# Designing a minibinder against a minor tail protein

The target is a minor tail protein, or possibly one domain of it.

Target sequence: MAQIRNGDLRISGRLKAGNIAMGLVTITPVANTPTSAAVSGLSLKGTGTVVGLCTSVTSLPNTDVLESSISSVSASGMTVWTYRDNTTATKIGWLMFRKRT

Its binding site consists mainly of β-strands and adjoining loops, with hydrophobic side chains among polar and charged ones. The binder is a helical miniprotein of 69 residues.

Starting design: DNEEEEREELERMLAELPPEDQRDARELGRMAAERFLKRGELSPSESRMVYLRMSKRAVQAFKKLMAEQ

The predicted pose of the binder on its target:
Amino acid sequence: MAQIRNGDLRISGRLKAGNIAMGLVTITPVANTPTSAAVSGLSLKGTGTVVGLCTSVTSLPNTDVLESSISSVSASGMTVWTYRDNTTATKIGWLMFRKRT
Amino acid sequence: DNEEEEREELERMLAELPPEDQRDARELGRMAAERFLKRGELSPSESRMVYLRMSKRAVQAFKKLMAEQ
């Protein structure tokens, strides 16, 4: 089981202290319009590629919530997107990690 | 009802990765799901779905990283 202490994580020796962050963001979509929120203020340690991940917290995938995605990924944050066919507030779980090299 | 299908898909996707990456993808999903559950931000059922879906996202990311080397 992975351990998170002060944002520190070791995964297969590739990830080290301060190189991972995760959280939830709530987006109130504009119906049938890509709608975003910023993840910002991070300082992921390392020199390698920053990877961003997200998933919607919904019981209506591919029904109401048609897509969630990320863009503009950097050590300081990323943009999280959702596309929903109504205006219901939608929680998005996100995770970012940076390879040391 | 769709949880079982998501689990089966995750297992198929994991099988395409080296064992080390399989373990890492599961752990990334588990960390996210457990953190949100412990903070009271998700219900247990929401947490299980976050585990499955975030793990699948991690598998996809690892495949992209392998292709970009």
């Amino acid at each position: 089981m992975a351990q998170i202490r002060n944002g520190d994580l070791r995964i297969s020796g590739r990830l080290k202290a301060g190189n991972i962050a995760m959280g939830l963001v709530t987006i109130t979509p504009v119906a049938n319009t890509p709608t975003s929120a910023a993840v910002s203020g991070l300082s992921l340690k390392g020199t390698g590629t920053v990877v961003g991940l997200c998933t919607s917290v919904t019981s209506l995938p591919n029904t109401d919530v048609l897509e969630s995605s990320i863009s503009s990924v950097s050590a300081s944050g990323m943009t999280v997107w959702t596309y929903r066919d109504n205006t219901t507030a939608t929680k998005i779980g996100w995770l970012m990690f940076r390879k040391r090299t | 009802d769709n949880e079982e299908e998501e689990r089966e898909e995750l297992e198929r996707m994991l099988a395409e990765l080296p064992p080390e990456d399989q373990r890492d993808a599961r752990e990334l999903g588990r960390m996210a799901a457990e953190r949100f559950l412990k903070r009271g931000e998700l219900s247990p059922s929401e947490s299980r779905m976050v585990y499955l879906r975030m793990s699948k996202r991690a598998v996809q990311a690892f495949k992209k990283l392998m292709a970009e080397q």

Each round makes one or more replacements in the incumbent, the best design so far, and compares the variant with it. All structures and outcomes here come from computational prediction, not from experiment.

## Round 1: Asp24→Glu, Arg53→Tyr, Met54→Gln

Binder Asp24 touches target Ile11 and hydrogen-bonds to Ser12. Binder Arg53 lies against target Thr55 and hydrogen-bonds to the Thr58 backbone, while binder Met54 rests on target Leu53, Cys54, Gly93, Trp94 and Leu95.

The predicted effect is strongly negative, and the variant has no reliable placement. A polar glutamine may suit the methionine's largely hydrophobic surroundings poorly, but the three replacements cannot be separated.

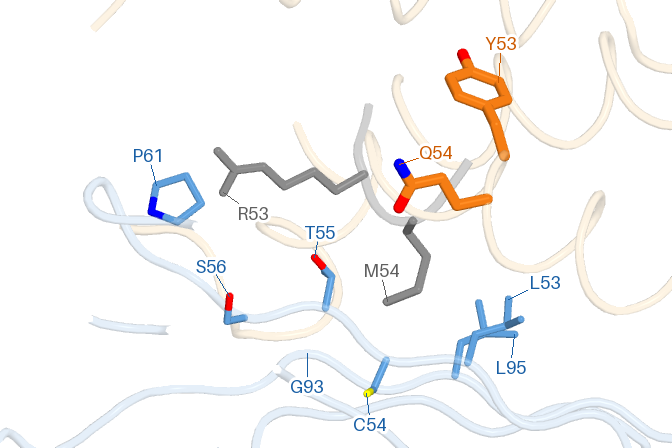
Met54→Gln and Arg53→Tyr overlaid on the earlier pose near target Leu53, Thr55 and Leu95, with old side chains gray, new ones orange and target residues blue. The close-ups each come from a single predicted structure, whose polar contacts are dashed; a bond that most other predictions lack is treated as absent in the text.

## Round 2: Phe36→Arg

In the binder's second helix, Phe36 covers target Met22, Gly23 and Leu24.

This replacement has a large negative predicted effect and leaves the binding mode uncertain. Glycine has no side chain, so it offers a flat surface for a ring; a flexible, charged arginine probably covers it poorly.

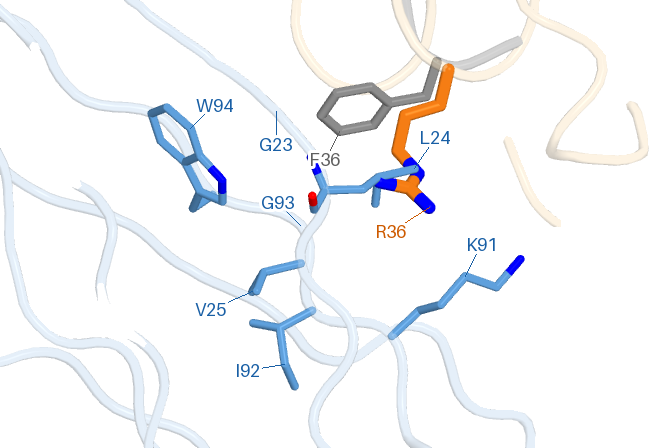
Phe36→Arg overlaid on the earlier pose near target Gly23, Leu24 and Trp94.

## Round 3: Ala58→Gln

Ala58, in the binder's third helix, only grazes target Leu53.

The predicted effect is sharply negative, with no dependable pose. The space beside the leucine may be too tight or too hydrophobic for glutamine, so even a faint contact can mark a sensitive position.

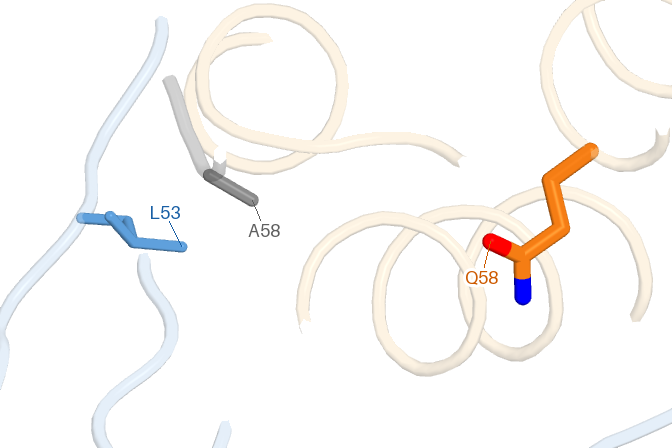
Ala58→Gln overlaid on the earlier pose beside target Leu53.

## Round 4: Asp21→Glu, Ser47→Ala, Glu68→Gln

Binder Asp21 forms a salt bridge with target Arg14. Binder Ser47 and Glu68 make no lasting contact.

The predicted effect is positive, and all three replacements enter the incumbent. None of the new residues holds the target steadily, and the salt bridge disappears, although binder Met31 gains target Ile11. These contacts do not explain the improvement.

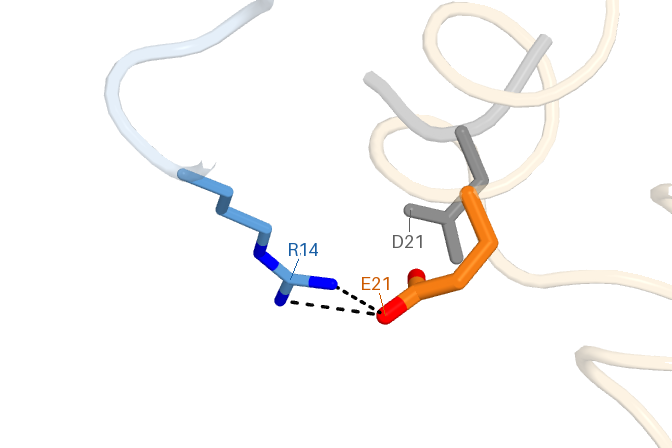
Asp21→Glu with target Arg14.

## Round 5: Glu20→Leu, Arg30→Gln, Arg53→Ile

Binder Glu20 and Arg30 have no steady partners in the incumbent. Binder Arg53 touches target Thr55 and Pro61 and hydrogen-bonds to the Thr58 backbone.

Together they have a strongly negative predicted effect, and no trustworthy complex emerges. Isoleucine cannot supply arginine's hydrogen bond, which is one possible cause.

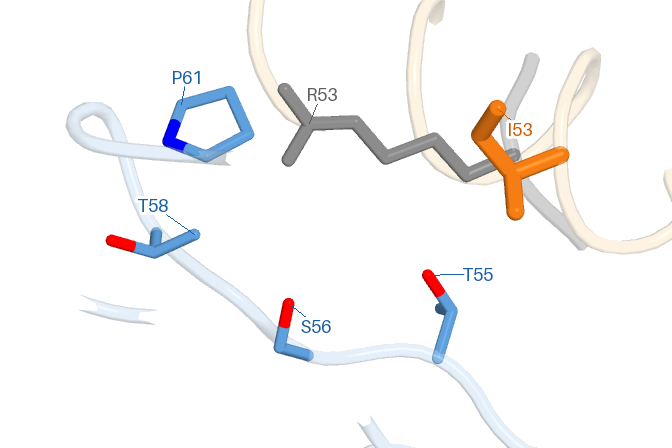
Arg53→Ile near target Thr55, Thr58 and Pro61.

## Round 6: Ser55→Gln

Binder Ser55, in the third helix, makes no persistent contact with the target.

Here the predicted effect is positive, and Gln55 is carried forward. It too stays clear of the target. Binder Met49 gains target Thr58, while binder Arg53 loses target Pro61 and binder Met54 loses target Cys54. Glutamine favors helices more than serine does, so the benefit may be indirect.

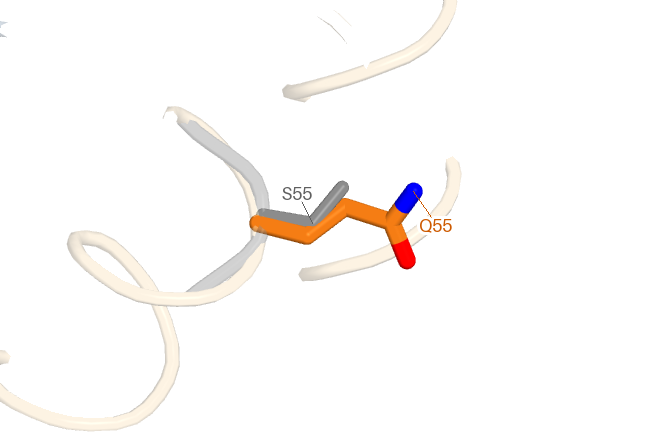
Ser55→Gln, with no target residue close enough to draw.

## Round 7: Asp24→Asn, Leu42→Tyr, Met54→Ile

Binder Asp24 brushes target Ser12. Leu42, in a binder loop, nestles against target Leu24, Val57 and Lys91, and binder Met54 meets target Leu53, Trp94 and Leu95.

The predicted effect is heavily negative, without a credible pose. Tyrosine's bulk or isoleucine's branching could spoil the fit, though neither is tested alone.

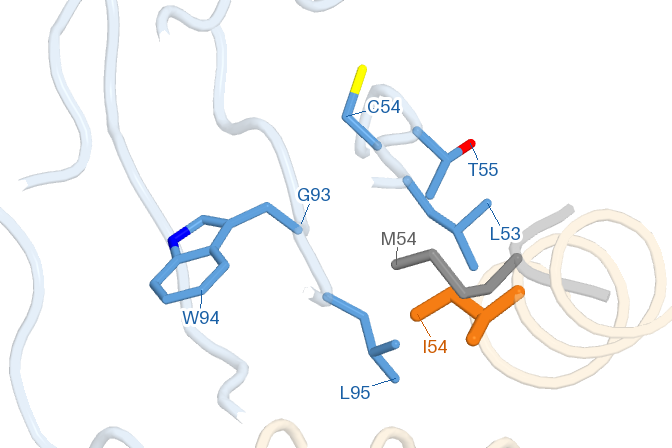
Met54→Ile near target Leu53, Trp94 and Leu95.

## Round 8: Leu28→Phe, Arg30→Tyr, Arg57→Lys

Binder Leu28 sits on target Leu95 and Phe97, and binder Arg30 lies near the like-charged target Arg10. Binder Arg57 touches target Leu53 and hydrogen-bonds to Ser68 and the Cys54 backbone.

On balance the predicted effect is negative. Phe28 adds target Ile20, and Tyr30 reaches target Ile4. Lys57 keeps the bond to target Cys54 but loses those to Ser68. Added hydrophobic contact does not guarantee a better design.

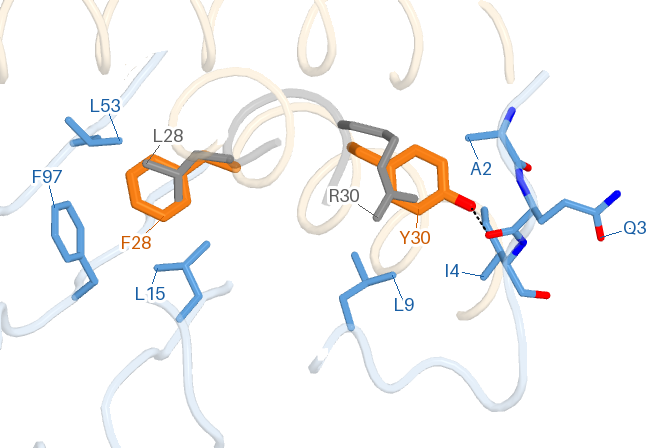
Leu28→Phe and Arg30→Tyr near target Ile4, Leu9 and Phe97.

## Round 9: Asp1→Ser, Ala15→Lys, Gln60→Glu

These positions lie at the binder's amino terminus and in its first and third helices. None steadily touches the target.

The trio has a positive predicted effect and joins the incumbent. The new residues also stay off the target, but binder Glu21 now forms a salt bridge with target Lys99. Binder Met54 gains target Thr55, and binder Arg57 releases target Ser68. The new charge pair may help, though no single replacement can be credited.

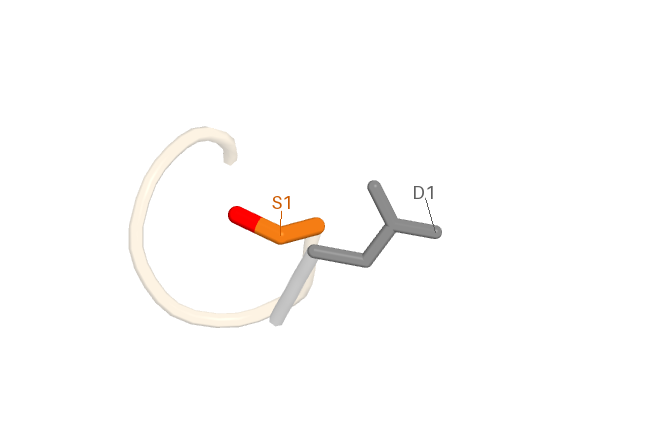
Asp1→Ser, with no target residue near enough to show.

## Round 10: Glu41→Pro

Glu41, in the loop between the binder's second and third helices, leans on target Leu24.

The predicted effect is negative and large, and the pose becomes unreliable. Proline restricts the backbone and lacks an amide hydrogen, so it may distort the loop that also positions binder Leu42.

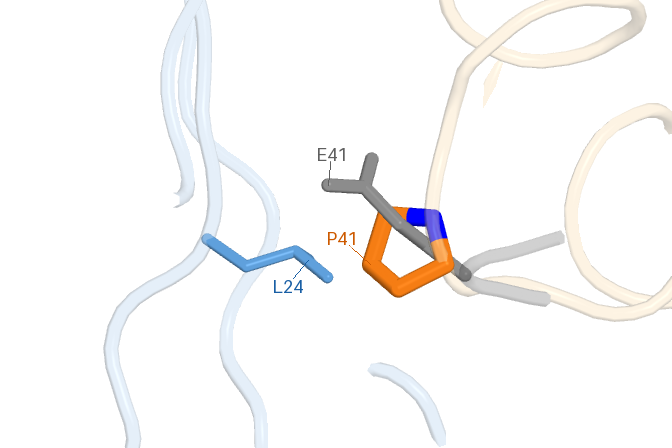
Glu41→Pro beside target Leu24.

## Round 11: Glu46→Ile

Binder Glu46 lies against target Val57 and forms a salt bridge with Lys91.

A strongly negative predicted effect follows. Ile46 only skims target Val57 and cannot pair with the lysine. Binder Leu42 also loses target Leu24 and Lys91, suggesting that the glutamate helps seat the neighboring loop.

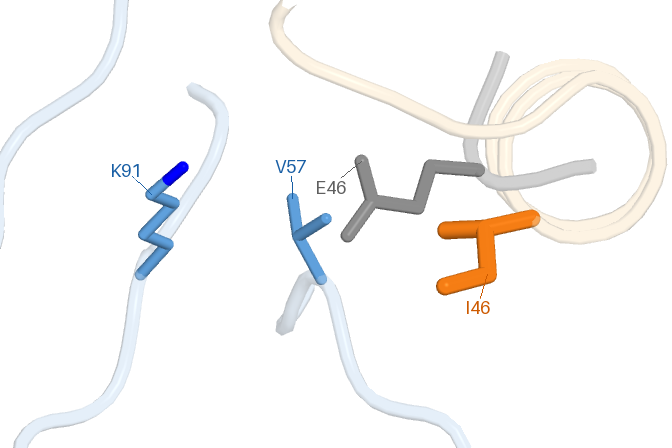
Glu46→Ile with target Val57 and Lys91.

## Round 12: Glu27→Trp, Leu42→Met, Arg53→Ser

Binder Glu27 has no regular partner. Binder Leu42 touches target Leu24, Val57 and Lys91, while binder Arg53 contacts target Thr55 and the Thr58 backbone.

The combined predicted effect is negative. Trp27 reaches target Ile20 and Ser53 hydrogen-bonds to target Thr55, but Met42 keeps only target Val57. Binder Glu46 loses its salt bridge, while binder Asp24 gains one with target Lys99. Loosening around target Lys91 may outweigh the gains.

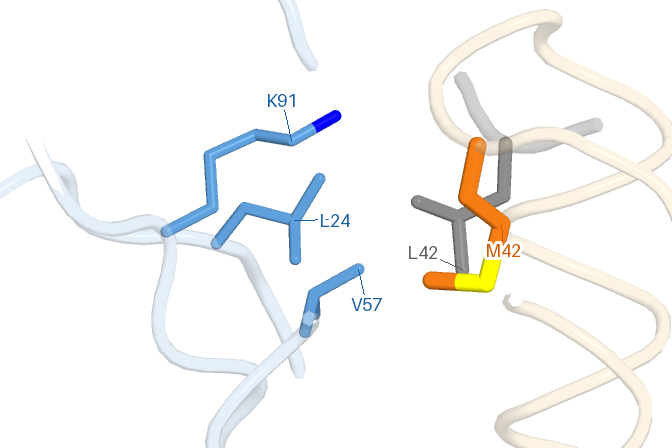
Leu42→Met near target Leu24, Val57 and Lys91.

## Round 13: Leu42→Phe

Binder Leu42, which fits against target Leu24, Val57 and Lys91, now changes alone.

Its replacement has a large negative predicted effect. Phe42 keeps the same partners, yet binder Met49 loses target Thr58 and Ser59, and binder Leu65 gains target Thr49 and Val51. The ring may shift the whole binder, implying that shape matters here as well as hydrophobicity.

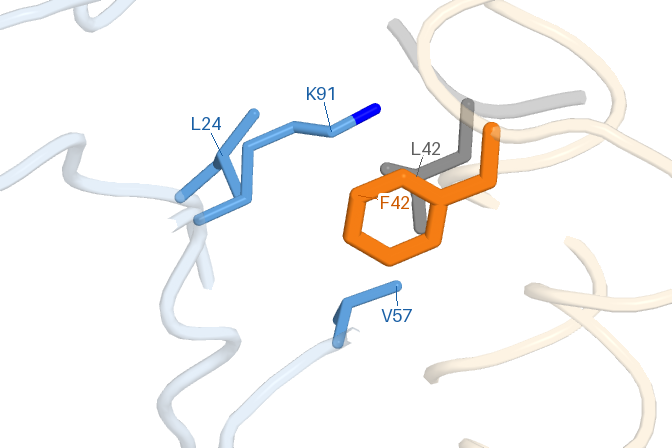
Leu42→Phe near target Leu24, Val57 and Lys91.

## Round 14: Phe36→Gln, Arg39→Phe, Glu46→Arg

Binder Phe36 covers target Met22, Gly23 and Leu24, and binder Arg39 has no steady contact. Binder Glu46 touches target Val57 and pairs with Lys91.

The predicted effect is severely negative, with no convincing placement. Removing the ring at 36 and putting a positive charge near the target's lysine are both plausible causes, consistent with rounds 2 and 11.

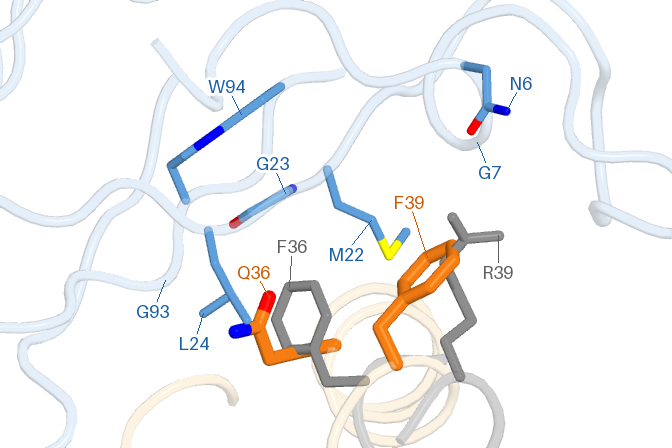
Phe36→Gln and Arg39→Phe overlaid on the earlier pose near target Met22, Gly23 and Leu24.

## Round 15: Met54→Arg

Binder Met54 spans target Leu53, Thr55, Gly93, Trp94 and Leu95.

The predicted effect is strongly negative, and the binder finds no settled pose. Arginine probably forces a bulky charged group into a snug, largely nonpolar site.

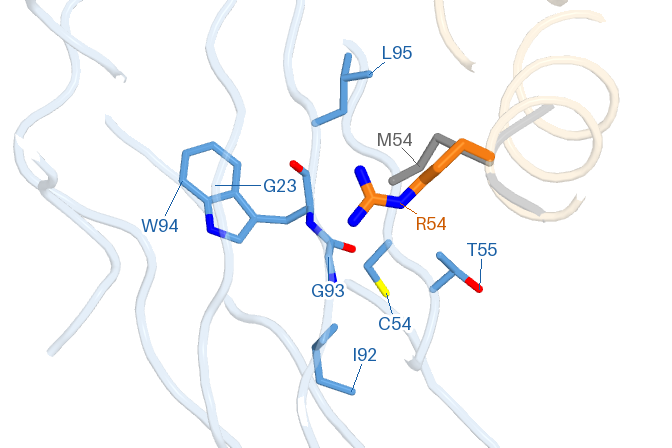
Met54→Arg overlaid on the earlier pose near target Gly93, Trp94 and Leu95.

## Round 16: Arg35→Phe, Val50→Leu, Glu60→Gln

Binder Arg35 rests on target Met22, binder Val50 grazes target Val57, and binder Glu60 has no steady contact.

This set has a negative predicted effect. Phe35 keeps target Met22, Leu50 only brushes target Thr55, Val57 and Gly93, and Gln60 remains unengaged. Binder Leu42, Met49 and Met54 each lose contact with part of the site, perhaps because larger neighbors displace them.

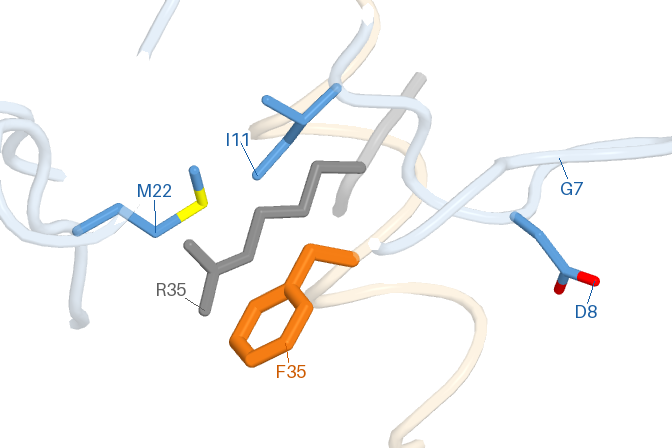
Arg35→Phe near target Asp8, Ile11 and Met22.

## Round 17: Arg35→Leu, Leu42→Tyr, Met54→Phe

Binder Arg35 touches target Met22, and binder Leu42 meets target Leu24, Val57 and Lys91. Binder Met54 lies across the strands bearing target Leu53 and Leu95.

The predicted effect is again strongly negative, and the pose is undetermined. Rigid rings may fit poorly at 42 and 54, though the individual contributions are unknown.

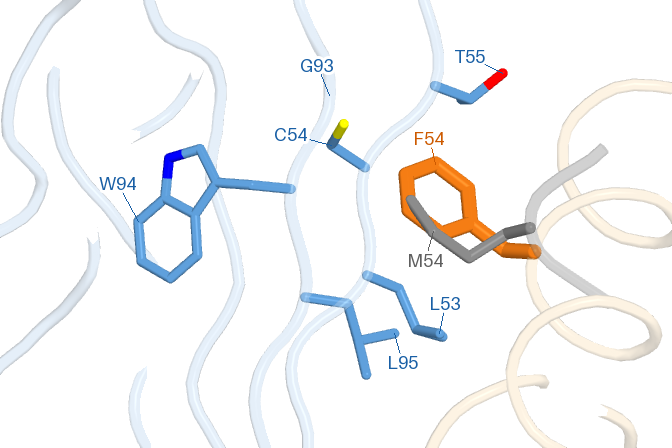
Met54→Phe near target Leu53, Gly93 and Leu95.

## The resulting design

The best design is the incumbent from round 9. It carries Asp1→Ser, Ala15→Lys, Asp21→Glu, Ser47→Ala, Ser55→Gln, Gln60→Glu and Glu68→Gln. Its modelled interface is confident, and the predicted effect relative to the start is large and positive.

Final sequence: SNEEEEREELERMLKELPPEEQRDARELGRMAAERFLKRGELSPSEARMVYLRMQKRAVEAFKKLMAQQ

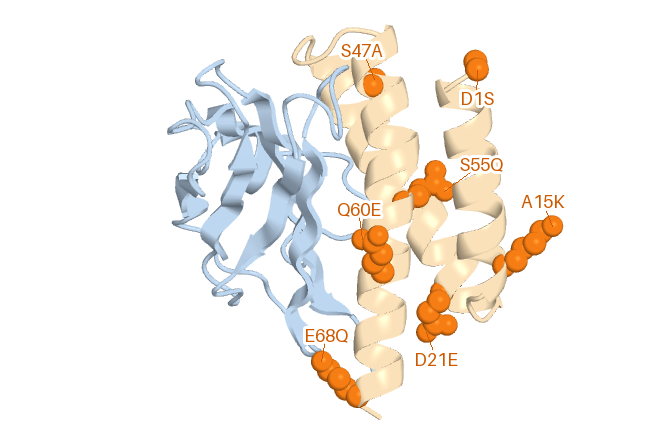
The final complex, with the target pale blue, the binder pale orange and side chains that differ from the start as orange spheres.

## What this target wants from a binder

The predictions favor a closely fitted hydrophobic center: binder Phe36 over target Met22, Gly23 and Leu24; binder Leu42 against target Leu24 and Val57; and a flexible, nonpolar binder Met54 across target Leu53, Gly93, Trp94 and Leu95. Binder Leu28 and Phe62 extend this surface to target Phe97.

At the edges, they favor acidic partners for the target's lysines, with binder Glu46 at Lys91 and, less certainly, binder Glu21 at Lys99. Binder Arg53 and Arg57 reach the target backbone at Thr58 and Cys54, though neither is tested alone.

The predictions disfavor positive charge at binder positions 36 and 54, rings at 42, proline at 41, isoleucine at 46 and glutamine in place of the small Ala58. The modelled gains come from keeping the central contacts and adjusting positions at or beyond the rim of the interface.